# Shaping a minibinder against dinitrogenase iron-molybdenum cofactor biosynthesis protein

The target is dinitrogenase iron-molybdenum cofactor biosynthesis protein.

Target sequence: MKIGISSTGKDLTATVDQRFGRCPYFLMVDTDTMHTTAVANRQAQAGGGAGIQAAQELANAGVHAVISGNVGPNAFRTLQAAGIEIITGVSGTAAEAVEQYQKGRLSSSQKPSVDSHHGARTEER

Starting binder: MNEEEEKTEQELKNELTIAFQVILIFFRRKLREAGNPEGEAIVEALQEEVFEFFKKYFPLDDD

Every structure and outcome here is a computed prediction, not a laboratory measurement.

## The binder's two helices

Round 1 applies I25E+R29A to helix 1 and is expected to reduce affinity, so the starting design remains the baseline. Neither version docks reliably, which leaves no contacts to explain the loss.

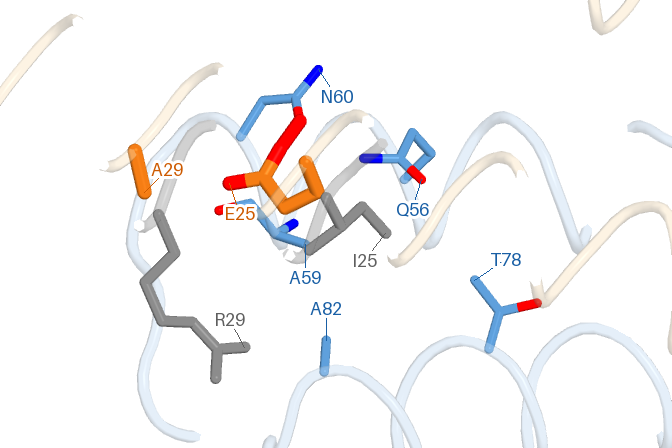
I25E+R29A near target Q56, A59 and A82, with old side chains gray, new ones orange and target residues blue. Only one of the repeated predictions is pictured each time, with dashes for its possible hydrogen bonds; the text goes by what most predictions agree on, which may be fewer bonds.

Round 2, E3F+K55V, leaves predicted binding about the same. With a hydrophobic replacement in each helix, the binder still has no well-defined position on the target.

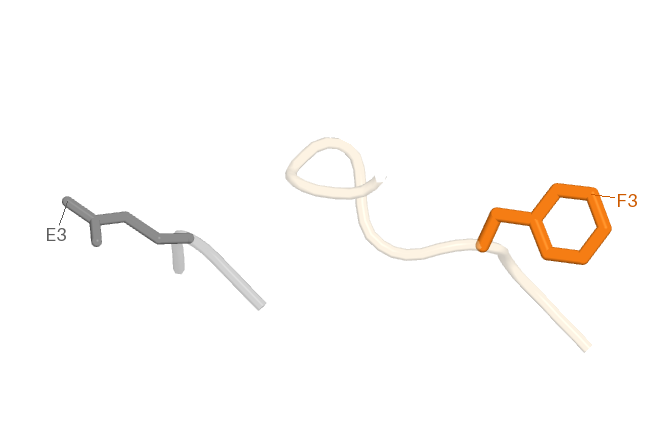
E3F, with the old binder laid onto the new pose and no target residue near enough to draw.

In round 3, E3P+N14D makes little difference to expected affinity. Binder D14 lies against target N74 and hydrogen-bonds to it, while P3 makes no lasting contact. A plausible hydrogen bond does not guarantee a gain.

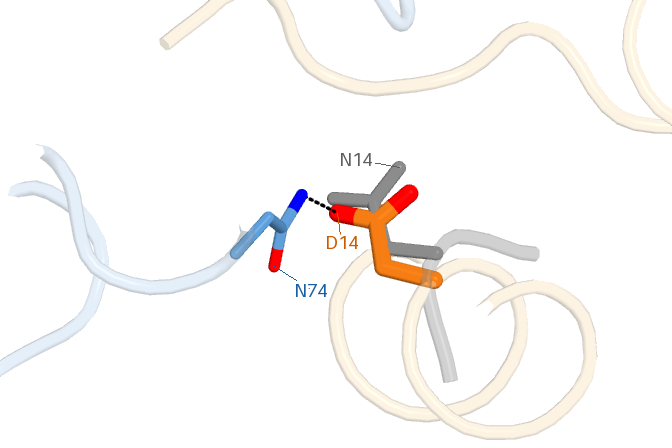
N14D beside target N74.

Round 4 tries E15M+F51Y, and predicted binding holds level. The placement is again too uncertain to interpret either side chain.

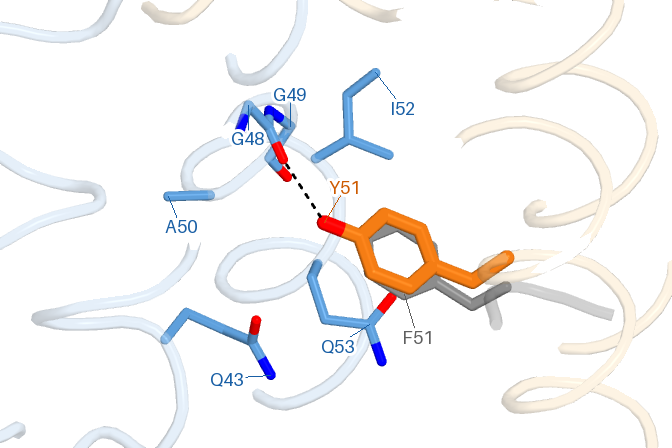
F51Y near target G49, I52 and Q53.

Round 5, E3P+K55R, gives a better predicted binder and becomes the baseline. On helix 2, R55 hydrogen-bonds to target Q43 and the backbone of G48, a role suited to arginine's broad, donor-rich tip. P3 again has no consistent partner, so K55R is the likelier contributor, although it is never tested alone.

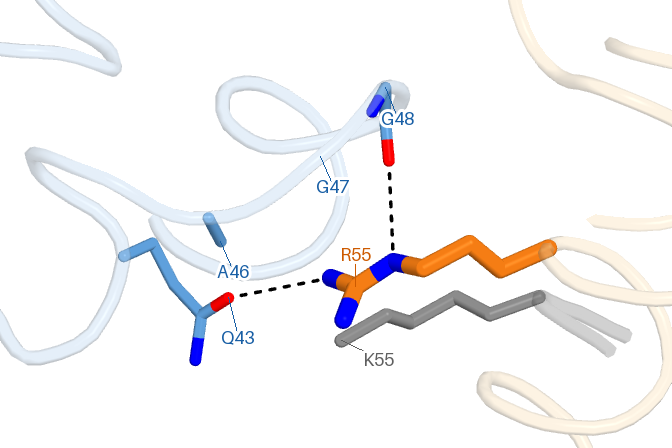
K55R with target Q43, A46, G47 and G48.

## Along the target's helices

In round 6, R28V is predicted to stabilize the complex and is kept. The helix 1 arginine rested against target N60, which valine only grazes. Binder I25 and R29 now lie against target A82, and binder E48 hydrogen-bonds to target Q53, though R55 loses its bond to target Q43. Removing a long side chain may let the helices settle more closely onto the surface.

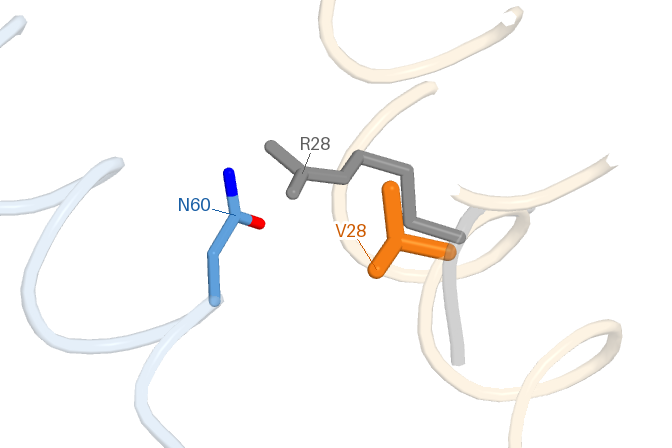
R28V beside target N60.

Round 7, F51L, is neutral for predicted affinity, so F51 stays. From helix 2, its ring covers target G49, I52 and Q53, whereas leucine reaches only Q53. Binder D63 also loses a hydrogen bond to target N74. Since these losses cost so little, an aromatic ring appears optional here.

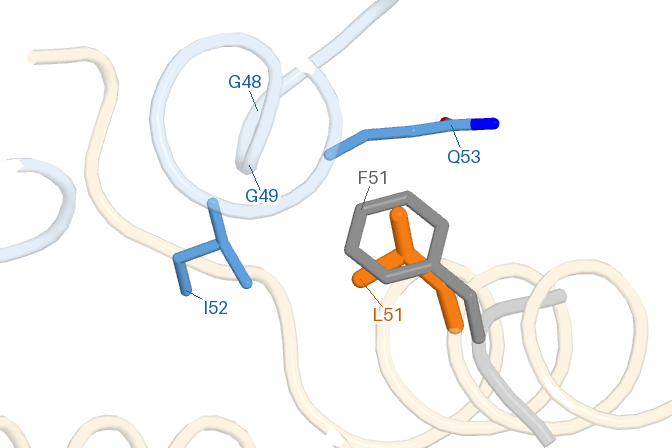
F51L with target G48, G49, I52 and Q53.

With E15D in round 8, expected affinity scarcely moves and the baseline stands. Glutamate on helix 1 both leans on target R77 and forms a salt bridge with it. The shorter aspartate keeps just the salt bridge, which apparently serves as well.

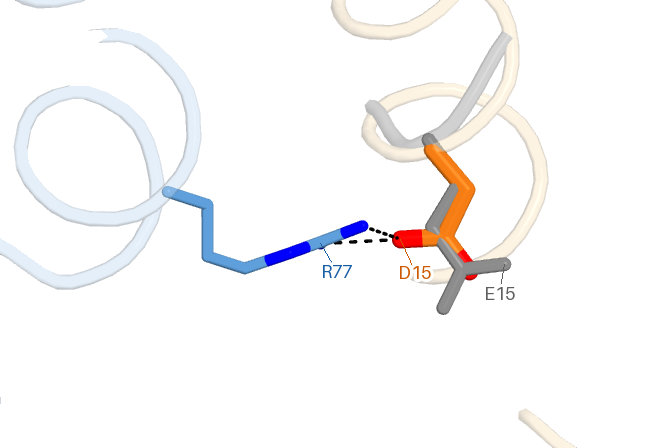
E15D beside target R77.

Round 9 introduces E15L+Q21M, which is expected to enhance affinity, and both helix 1 mutations join the baseline. L15 gives up the salt bridge but stays against target R77, and binder E11 takes over the charge pairing. M21 keeps glutamine's contact with target Q56 and adds I52, while binder V28 closes onto target N60. More nonpolar contact, with R77 still paired, could explain the gain, but the two mutations cannot be credited separately.

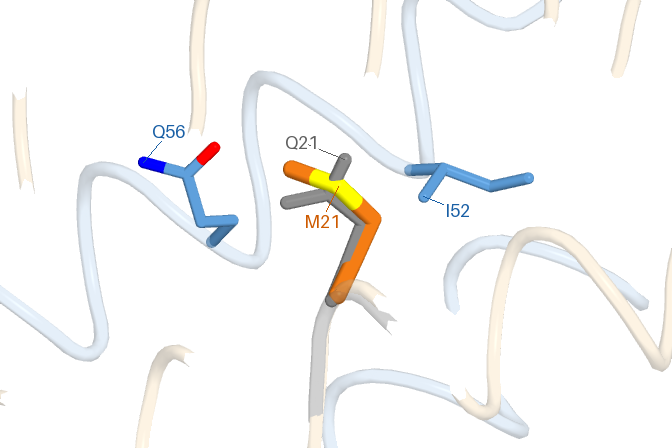
Q21M with target I52 and Q56.

Round 10, Q47K, yields a much poorer predicted binder and is dropped. Glutamine on helix 2 hydrogen-bonds to target Q56 and N60. Lysine still touches Q56 but trades those bonds for a salt bridge with target E57, which binder E44, another acid, now also approaches. Binder D61 loses its hydrogen bond to target N74 as well. An amide can both donate and accept hydrogen bonds, so it probably suits the target's amides better than lysine, which only donates.

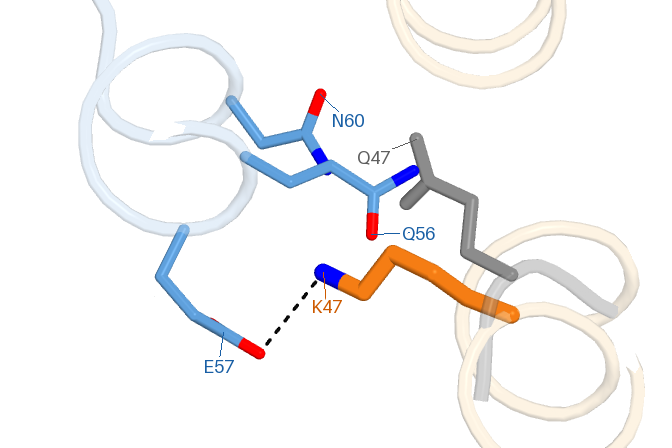
Q47K among target Q56, E57 and N60.

## The binder's tail and the helical face

In round 11, L15F+L60E is predicted to destabilize the complex greatly and is discarded. F15 fails to keep leucine's hold on target R77. In the tail loop, E60 exchanges packing against target G48 and G49 for a backbone hydrogen bond to target R22. Binder F58 moves onto target G48 and I52, but binder N14 and D61 lose contacts with target N74, and D62 loses its salt bridge to target R22. Either mutation could drive this rearrangement.

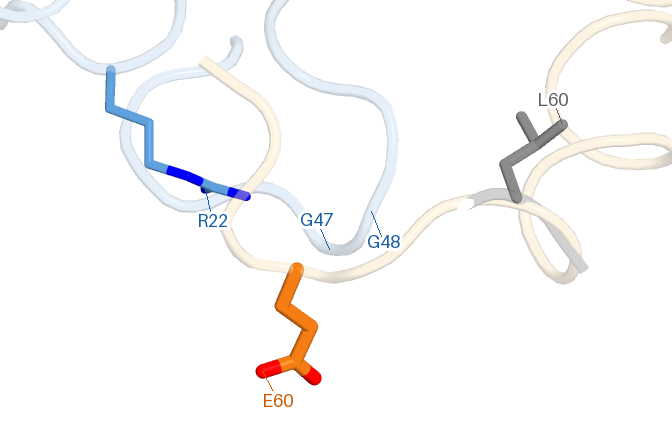
L60E near target R22, G47 and G48, with the old binder laid onto the new pose.

Round 12, I18A+R32I, is expected to reduce affinity sharply, and the baseline is retained. Binder I18 had nestled among target I52, N74, R77 and T78, while R32 hydrogen-bonded to the backbone of target N60. The variant no longer docks convincingly. Alanine probably leaves a gap, and an isoleucine side chain cannot hydrogen-bond, but the share of each helix 1 mutation is unknown.

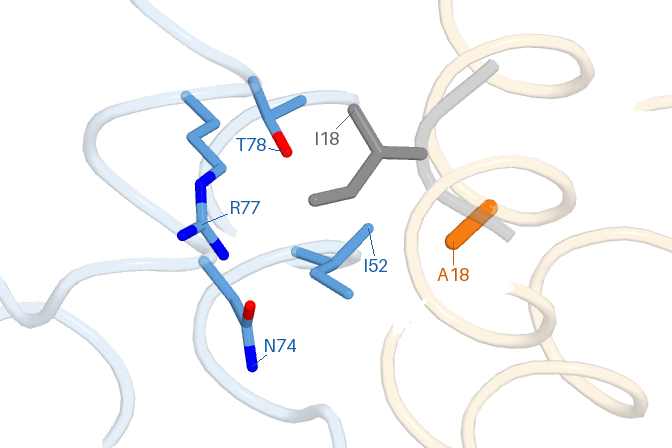
I18A among target I52, N74, R77 and T78, with the variant laid onto the earlier design's pose.

Round 13 tests L60Y, a far poorer predicted binder that is set aside. Tyrosine keeps leucine's contacts with target G48 and G49 and adds I52. Binder D62 comes against target G49 and A50, while D61 loses its hydrogen bond to target N74. The contacts do not readily explain so large a loss, though the bulky ring may displace the tail.

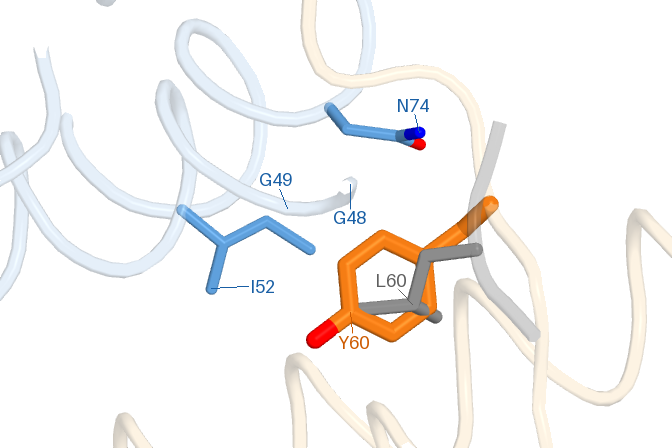
L60Y with target G48, G49, I52 and N74.

In round 14, F51M is expected to enhance affinity and enters the baseline. Methionine retains target G49 and Q53 while releasing I52. Leucine had kept only Q53, so a flexible, unbranched chain may reach the glycine loop while fitting more easily than a ring. The contacts alone do not show why it beats phenylalanine.

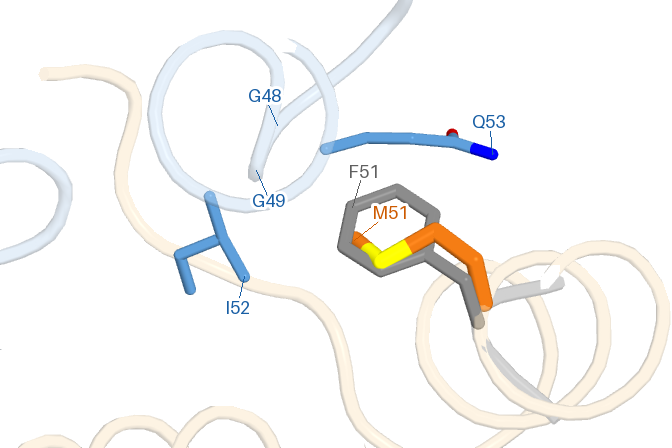
F51M with target G48, G49, I52 and Q53.

Round 15, E44F+D62V, is predicted to destabilize the complex and is not adopted. On helix 2, F44 presses against target N60, which glutamate only brushed, but binder V28 loses its packing there and Q47 loses its hydrogen bond to target Q56. In the tail, V62 merely skims target R22 and G48, and the salt bridge is gone. Crowding, the lost charge or both could be responsible.

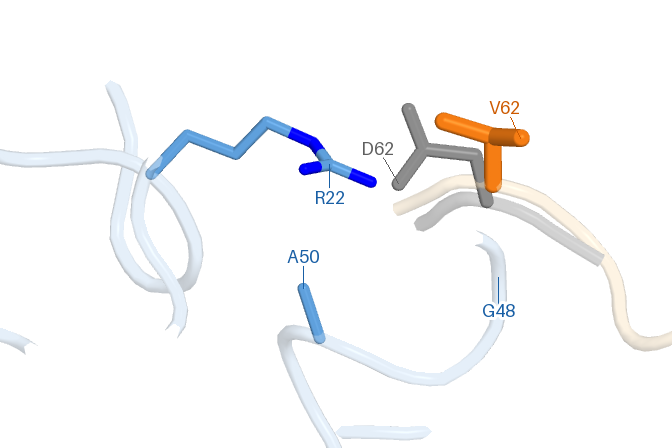
D62V near target R22, G48 and A50.

Predicted binding is essentially unchanged by D63N in round 16, so D63 stays. This terminal aspartate sits against target G72 and N74 and hydrogen-bonds to the backbone of N74 and A75. Asparagine instead lies against target P73 and N74, with a main-chain hydrogen bond to the A75 backbone. The side-chain charge seems dispensable.

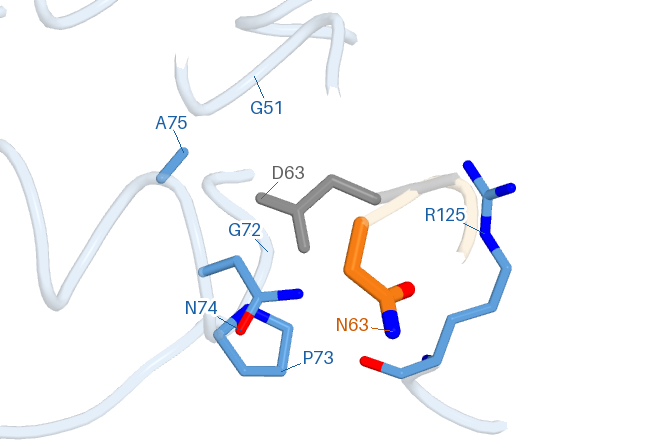
D63N with target G72, P73, N74 and A75.

Round 17 combines D62P+D63N and produces a poorer predicted binder, leaving the baseline in place. P62 replaces the salt bridge to target R22 with a backbone hydrogen bond, and N63 now hardly reaches target G51 and N74. Because D63N alone is neutral, proline is the likely cause, perhaps through both lost charge and a stiffened tail.

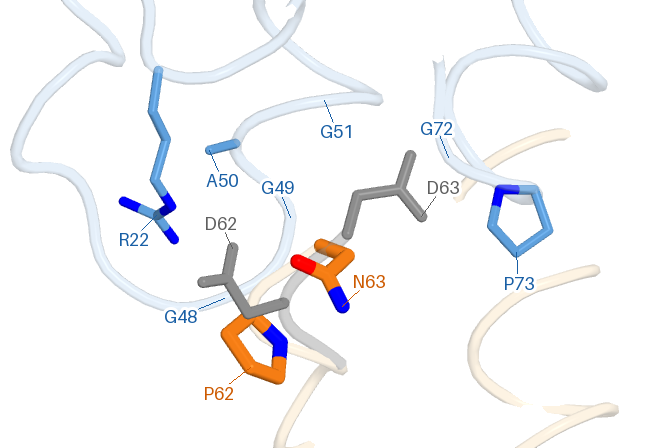
D62P+D63N near target R22, G51, G72 and P73.

In round 18, L60S is expected to reduce affinity and is rejected. Serine makes only glancing contact with target G48 and G49, where leucine lay snugly. Glycines leave their backbone exposed, and a small polar side chain probably covers it poorly.

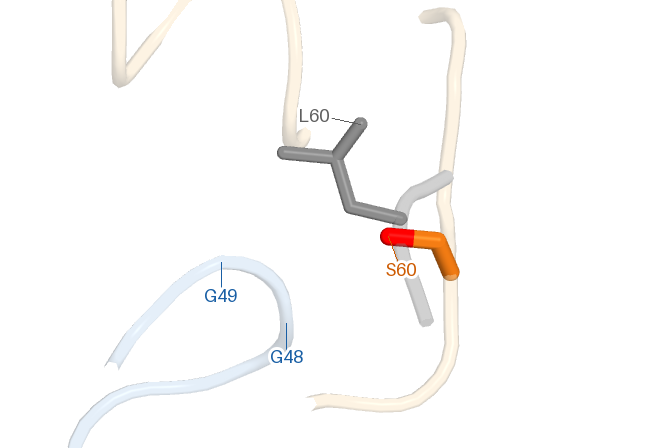
L60S beside target G48 and G49.

Round 19, I25M, is predicted to destabilize the complex severely, so I25 remains. Both side chains touch target Q56, A59 and A82. With methionine, however, binder V22 loses its packing against target T78, and R29 loses its hydrogen bond to the target A82 backbone. Isoleucine's compact, branched shape may seat helix 1 so that its neighbours can engage.

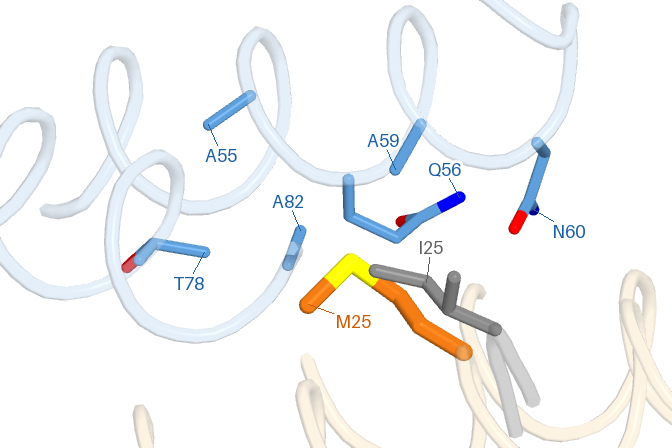
I25M among target Q56, A59, T78 and A82.

## The whole interface

The best design is the baseline from round 14, carrying E3P+E15L+Q21M+R28V+F51M+K55R. It is a far better predicted binder than the start, and its interface is modelled with confidence.

Final binder: MNPEEEKTEQELKNLLTIAFMVILIFFVRKLREAGNPEGEAIVEALQEEVMEFFRKYFPLDDD

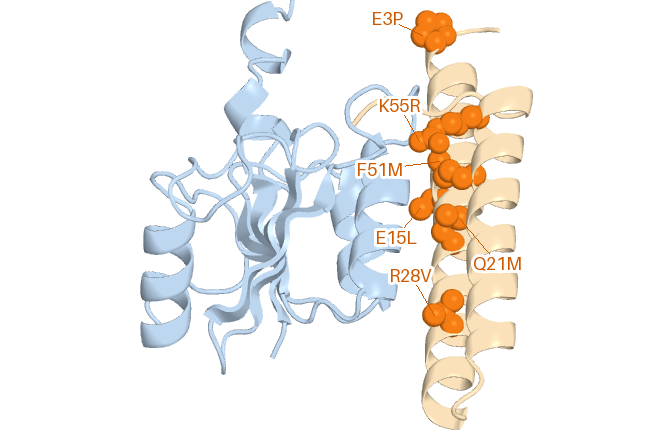
The final complex, with the target pale blue, the binder pale orange and side chains that differ from the start as orange spheres.

The predictions favor a closely fitted nonpolar face on binder helix 1: L15 against target R77, I18 and M21 around target I52, V22 on target T78, I25 beside target A59 and A82, and a compact V28 at target N60. Polar residues border this face, with binder E11 pairing with target R77, and R29 and R32 bonding to the target backbone. Single mutations support the choices at 25 and 28, while the others rest on paired mutations or modelled contacts.

On binder helix 2, they favor an amide at 47 for target Q56 and N60, a flexible methionine at 51 over target G49 and Q53, and probably arginine at 55 for target Q43, G48 and Q53. The tail does best with a medium-sized aliphatic residue at 60 on the target's glycine loop and, it appears, an acid at 62 facing target R22. Position 63 accepts aspartate or asparagine.

The changes to avoid in the binder are lysine at 47, methionine at 25, and tyrosine or serine at 60. Paired mutations also caution against shrinking I18 while replacing R32, and against removing the charge at 62. For predicted affinity against this target, an added contact seems to matter less than a fit that keeps the surrounding contacts intact.